The target is the saccharopine dehydrogenase NADP binding domain-containing protein from Fusarium.

Target sequence: MIDIVLLGATGYTGRLCASYMAQVLPGNVSWAIAGRSESKLQALHKELQLEEPKCTVYALDLASDEAISELVKTSRVIVNTIGPYATTCGTAVIRACAENGTDYVDW

Starting minibinder sequence: RKVKIFRSEDFDDSDSQEFEVELSGGYTLTLIAEIGKDDDGNRVLTSLFIGVSDNDDPDAFSFAEIRFDPNDPNRVIYVYIAN

Predicted complex (target, then binder):
Amino acid sequence: MIDIVLLGATGYTGRLCASYMAQVLPGNVSWAIAGRSESKLQALHKELQLEEPKCTVYALDLASDEAISELVKTSRVIVNTIGPYATTCGTAVIRACAENGTDYVDW
Amino acid sequence: RKVKIFRSEDFDDSDSQEFEVELSGGYTLTLIAEIGKDDDGNRVLTSLFIGVSDNDDPDAFSFAEIRFDPNDPNRVIYVYIAN
Repeated sequence: MIDIVLLGATGYTGRLCASYMAQVLPGNVSWAIAGRSESKLQALHKELQLEEPKCTVYALDLASDEAISELVKTSRVIVNTIGPYATTCGTAVIRACAENGTDYVDW
Repeated sequence: RKVKIFRSEDFDDSDSQEFEVELSGGYTLTLIAEIGKDDDGNRVLTSLFIGVSDNDDPDAFSFAEIRFDPNDPNRVIYVYIAN
């Protein structure tokens, strides 16, 4: 169970959010940086000097309802930073959150 | 319990909206977002507060307060961090 999943973490807003989450989250709060590109997520993870198991990389196919459902089931809250650039994945994620009892916030 | 679903498109441009969720270990995550408009009138995130508090110690609170340029979302124009 991951406390916070930051979806869209390699986007502009997502990278800023990840940087500040790394500075404020206490050591026993677990989180993940999530998005489509594992290579970009691994690069961000290294850039911010993040450490497993506190912060993990979660790459997924955002067109796959099964992948979204799997992510959501592992998550206490989804913070979706995929904003006005791509709104369609937000609908599928919101539906999965509602079905699985996971909290959701976007901007 | 009811799932909290919070979408920025559901609130007014001049409003800030607070979202709280309980985390493991007795912590509370607080997110406060402000939505403004760019020069073209599009809705954009202009301010974000990210805070984590220890439910058992009211003095243990870490947060970041960030403001963005509404016409350049990659440009942070203000940051304050308290640990």

All structures and binding changes described here were predicted computationally, and none was measured.

The first mutant changed the binder's R to M at position 1 and G to N at position 25, both in loops. R1 had formed a salt bridge with target D103 and a hydrogen bond to the G101 backbone, while G25 grazed target N28. According to the model, affinity was probably unaltered. M1 made no lasting contact, while N25 hydrogen-bonded to the N28 backbone. Either these changes offset each other or neither mattered much, and the starting design remained the baseline.

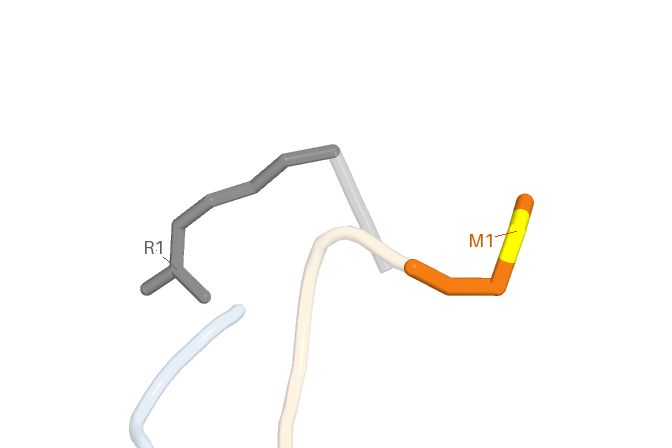
R to M at position 1, old binder overlaid on the new pose, with the old side chain gray, the new orange, and no target residue (blue elsewhere) near enough to draw. Each close-up shows one of several predicted models, with close polar atoms joined by dashes; the discussion ignores those that don't recur across predictions.

The second mutant changed F to L at position 6 and V to S at position 21. F6, in strand 1, had paired its backbone with target Y104 and D106 and rested on V105; V21, in strand 2, lay against target V77 and D103. The pair was predicted to enhance affinity and became the baseline. Those contacts persisted and S21 added a hydrogen bond to D103, although binder R7 lost its salt bridge with D106. A hydroxyl may suit the acidic neighbor, but neither mutation was tested alone.

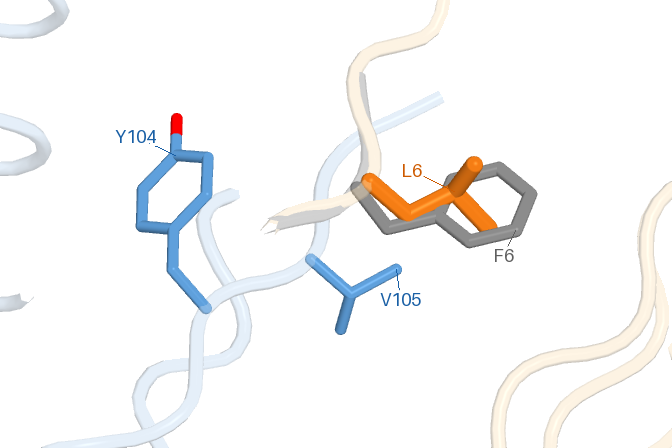
F to L at position 6, with target Y104 and V105.

Next came V to A at position 3, a loop residue touching target G101, and E to P at position 22, in strand 2 at the fringe of target R76 and D103. The target was modelled as engaged equally well, and neither was kept. Both positions retained their contacts, and the loss of hydrogen bonds from binder S8 to W107 and P73 to Y12 had no evident cost.

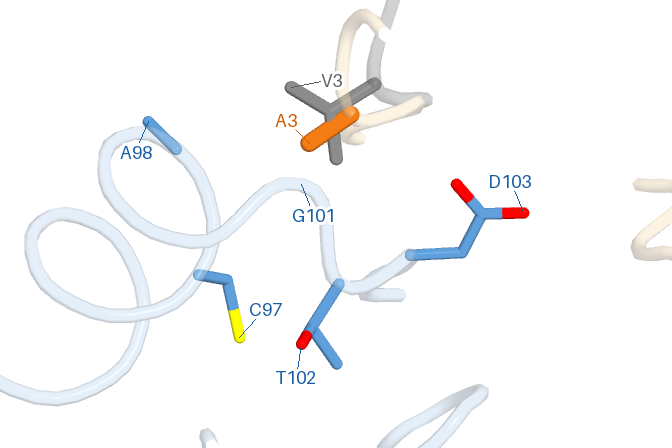
V to A at position 3, with target A98, G101 and T102.

V to A at position 3, beside target G101, was then paired with S to M at position 8, where the loop serine had hydrogen-bonded to target D106 and W107. This seemed to help predicted binding, and both were carried forward. A3 additionally reached T102. M8 kept the backbone bond to D106 and traded the other bonds for packing against both residues. Methionine's flexible, nonpolar chain may suit the indole of W107, though its contribution was not isolated.

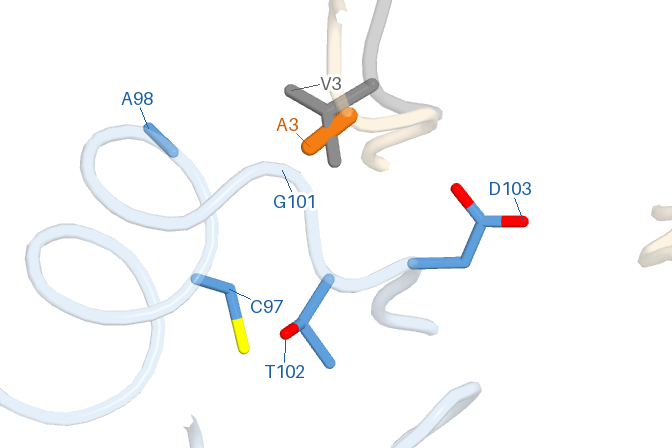
V to A at position 3, with target G101, T102 and D103.

The mutation P to L at position 73 altered a loop residue that only brushed target Y12. Predicted binding held steady, and the baseline stood. Leucine remained just as peripheral, so its larger hydrophobic surface presumably went unused.

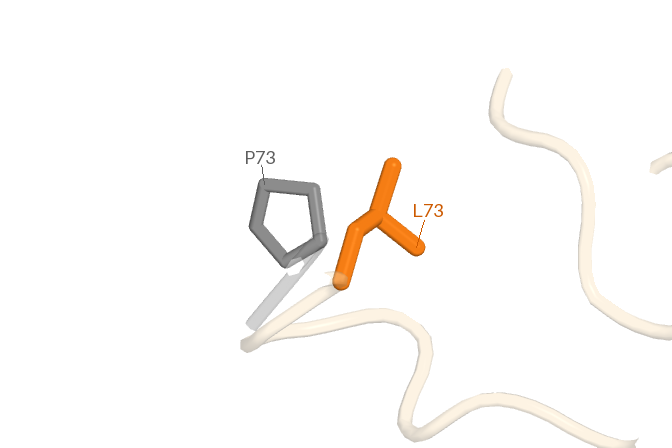
P to L at position 73, with no target residue close enough to draw.

Another mutant combined I to Q at position 50 and F to L at position 63. I50, in strand 4, had lain against the target's helical C17 and M21; F63, in strand 5, skimmed target V24. Modelled binding was severely impaired, and the mutant was dropped. Q50 kept C17 but lost M21, and L63 made no stable contact. A polar amide on this hydrophobic helix face was the likelier cause.

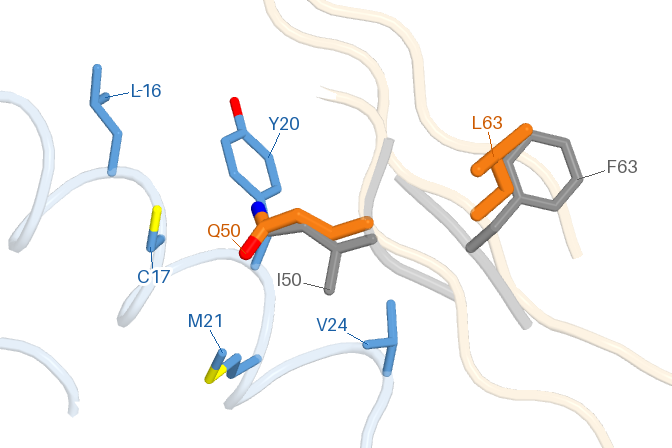
I to Q at position 50 and F to L at position 63, with target C17, M21 and V24.

A to V at position 3, where alanine touched target G101 and T102, accompanied N to R at position 74, a loop residue lying against target Y12 and bonded to it through the backbone. The model indicated no real change in affinity, so neither was retained. V3 gave up T102, while R74 preserved both interactions with Y12, suggesting that neither side chain was critical.

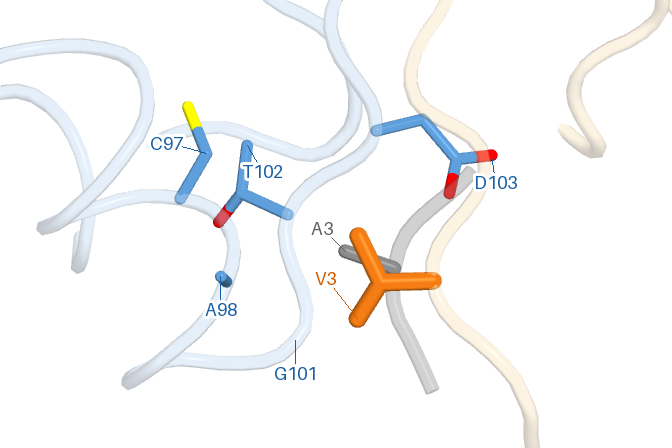
A to V at position 3, with target C97, G101 and T102.

F to M at position 63 revisited the marginal contact with target V24. It was computed to be affinity-neutral and was not kept. M63 was equally marginal, and this tolerance supported the inference that Q50 had caused the earlier loss.

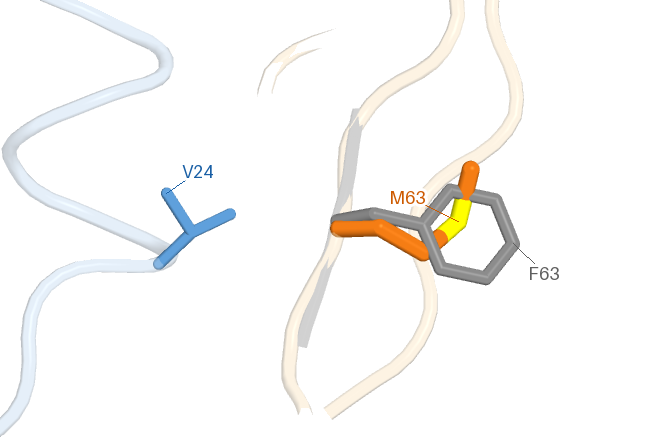
F to M at position 63, with target V24.

A to I at position 33 enlarged a strand 3 residue touching target W107. The model had the target engaged better than by the baseline, which this mutant replaced. I33 still met W107, and its branched side chain probably covered the indole more fully. Binder Y27 also regained a hydrogen bond to N28 and I50 lost C17, but both shifts had occurred in the preceding mutant without benefit.

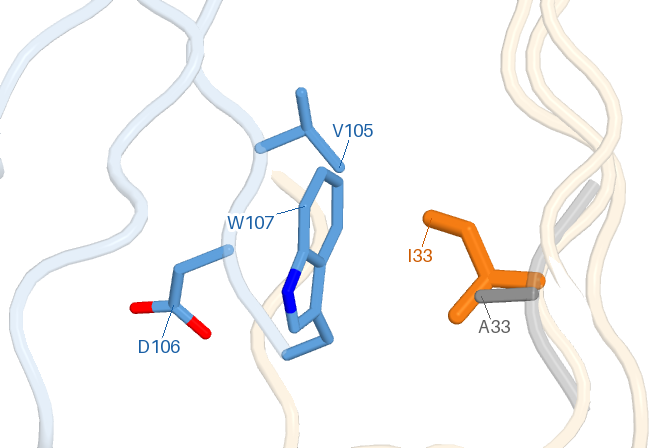
A to I at position 33, with target V105, D106 and W107.

N to K at position 74 changed the loop residue resting on target Y12. It appeared neutral for predicted binding and was set aside. K74 kept that contact and made a backbone hydrogen bond to Y12; as with arginine, a positive charge brought no apparent advantage.

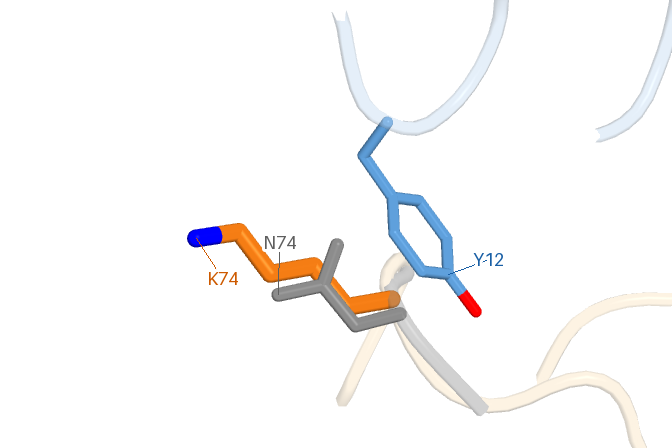
N to K at position 74, with target Y12.

In strand 2, F to V at position 19 was combined with S to M at position 21. F19 had covered target V77, Y104 and V105, while S21 touched V77 and hydrogen-bonded to D103. Predicted binding deteriorated, and the baseline was retained. V19 scarcely reached V105; M21 gained that contact but lost the hydrogen bond, and binder I5 lost I94 and A98. Reduced aromatic coverage, the missing hydroxyl or both could have been responsible.

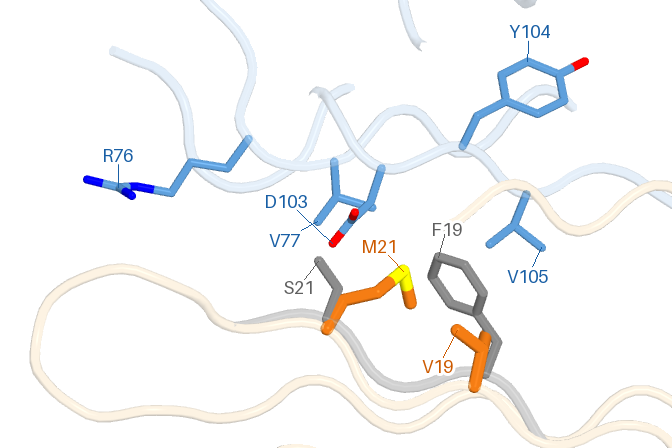
F to V at position 19 and S to M at position 21, with target V77, D103 and V105.

G to K at position 25 and D to S at position 59 altered loop residues without stable target contacts. The mutant was unchanged in modelled binding and was not adopted. S59 stayed clear, while K25 lay against target N28 and bonded to its backbone. As with asparagine earlier, a bond at this edge seemed to add little.

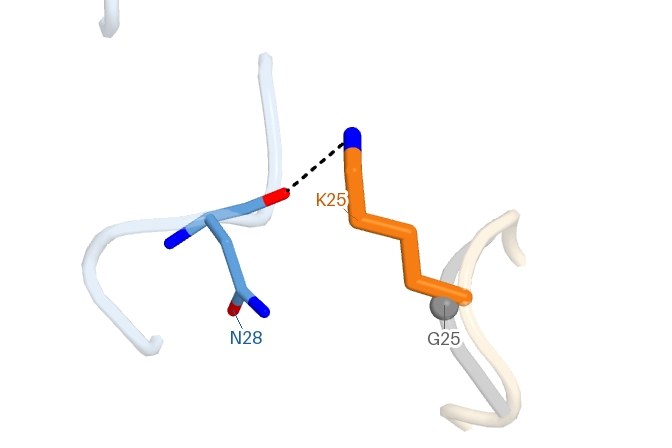
G to K at position 25, with target N28.

A to L at position 3 lengthened the residue beside target G101. Affinity probably did not change, according to the model, and alanine stayed. L3 also reached A98 and T102, so broader contact here did not translate into a predicted gain.

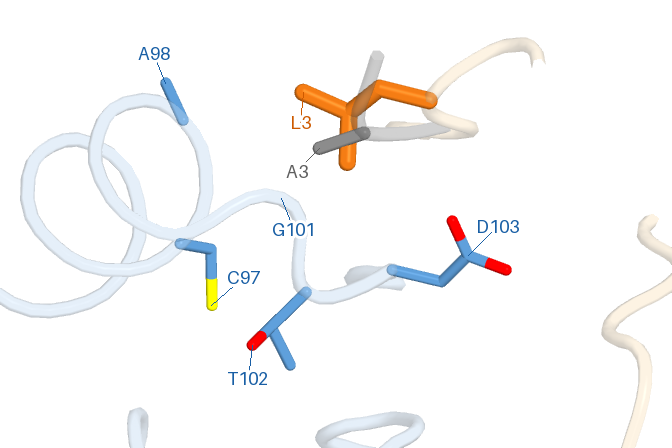
A to L at position 3, with target A98, G101 and T102.

L to E at position 6 came with I to V at position 35. L6 had paired with the target strand and covered V105, while I35, in strand 3, grazed target W107. The combination was predicted to reduce affinity and was discarded. E6 preserved the backbone pairing but lost V105, and V35 made no lasting contact. A carboxylate probably suited this nonpolar site less than leucine or phenylalanine, though V35 may have contributed.

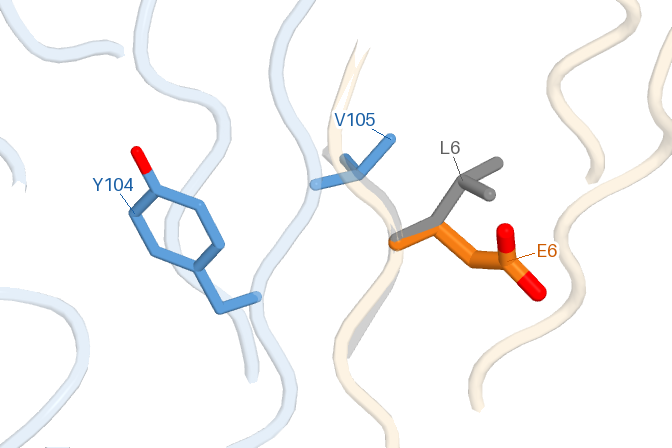
L to E at position 6, with target Y104 and V105.

M to K at position 8, next to target D106 and W107, was paired with L to Y at position 23, a strand 2 residue nestled among target D3, I4 and V29. The target was engaged far less well in the model, and neither was kept. K8 retained its contacts. Y23 additionally reached R76, and binder S24 lost its backbone bond to D3 while gaining a bond to R76. The bulky ring may have displaced this segment, or a charge beside W107 may have been unfavorable.

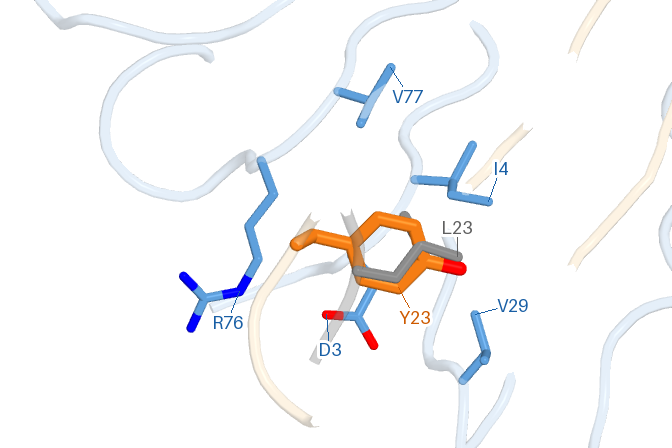
L to Y at position 23, with target D3, I4, V29 and R76.

Y to Q at position 27 replaced a strand 3 ring that lay across target P26, N28 and V29 and hydrogen-bonded to N28. The effect on predicted binding seemed negligible, and tyrosine stayed. Q27 kept only the hydrogen bond, suggesting that the ring's packing was dispensable.

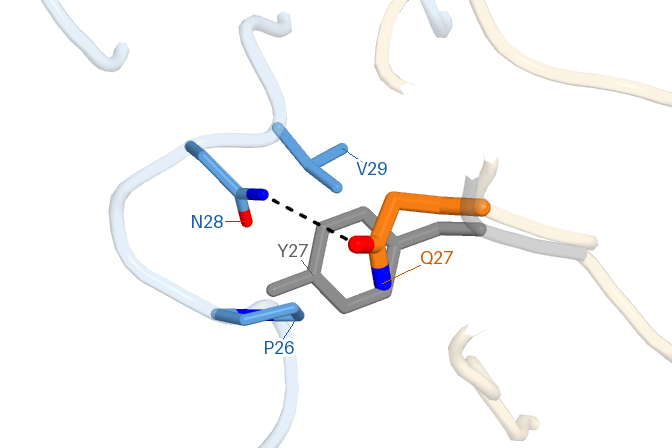
Y to Q at position 27, with target P26, N28 and V29.

F to E at position 11, a loop residue skirting target D106, was joined by L to S at position 31, which had rested on target V79 and V105 from strand 3. Computed binding declined, leaving the baseline in place. E11 made no stable contact, and S31 exchanged its packing for a hydrogen bond to W107. That bond probably could not replace nonpolar coverage, although E11 might also have been repelled by D106.

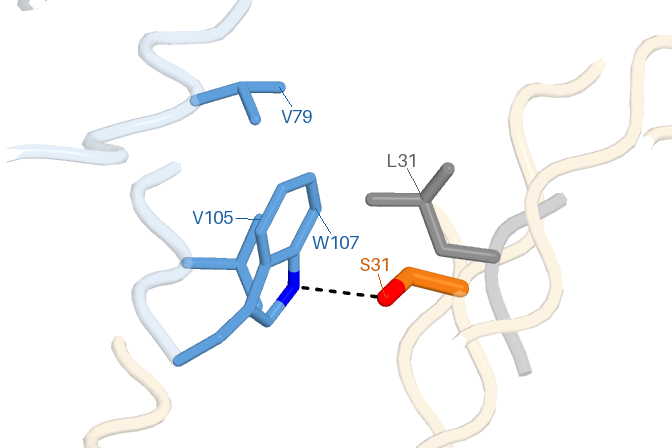
L to S at position 31, with target V79, V105 and W107.

R to N at position 1 was combined with L to E at position 23. R1 had engaged target G101 and D103, and L23 the pocket of target D3, I4 and V29. Predicted binding was drastically impaired, and the mutant was rejected. No reliable bound arrangement emerged, so contacts could not be assigned. Since R1 had earlier been replaced without penalty, the likelier cause was E23, charged among nonpolar residues and near the acidic D3.

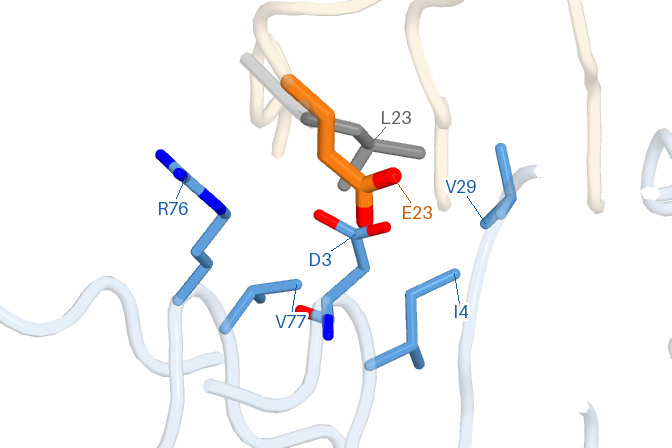
L to E at position 23, overlaid on the earlier design's pose, with target D3, I4 and V29.

The best design thus carried V to A at position 3, F to L at position 6, S to M at position 8, V to S at position 21 and A to I at position 33. It had a confidently modelled interface and was predicted to bind far better than the starting design.

Final sequence: RKAKILRMEDFDDSDSQEFESELSGGYTLTLIIEIGKDDDGNRVLTSLFIGVSDNDDPDAFSFAEIRFDPNDPNRVIYVYIAN

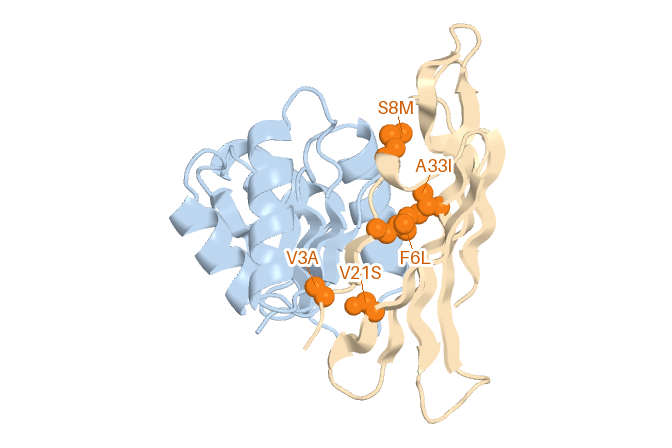
The final complex, with the target pale blue, the binder pale orange and the side chains differing from the start as orange spheres.

Overall, the predictions favored a binder that paired its backbone at positions 4 to 8 with target D103 to D106 and laid hydrophobic side chains over the neighboring surface. The clearest single preference was isoleucine over alanine at position 33, against target W107. Paired mutations pointed to methionine at 8 for the same ring, to L6, F19 and L31 over the target's V77, V79 and V105, and to serine at 21 beside D103. They also favored leucine at 23 against target I4 and V29, and isoleucine at 50 against M21. The binder's contacts with target L16 and Y20 persisted but were not directly tested.

The predictions disfavored charged or polar residues at these nonpolar sites, a smaller residue at 19 and a bulky ring at 23, although each was tested alongside another mutation. Binder positions 1, 3, 25, 27, 63, 73 and 74 tolerated substitution, and extra contacts at these margins brought no clear predicted gain.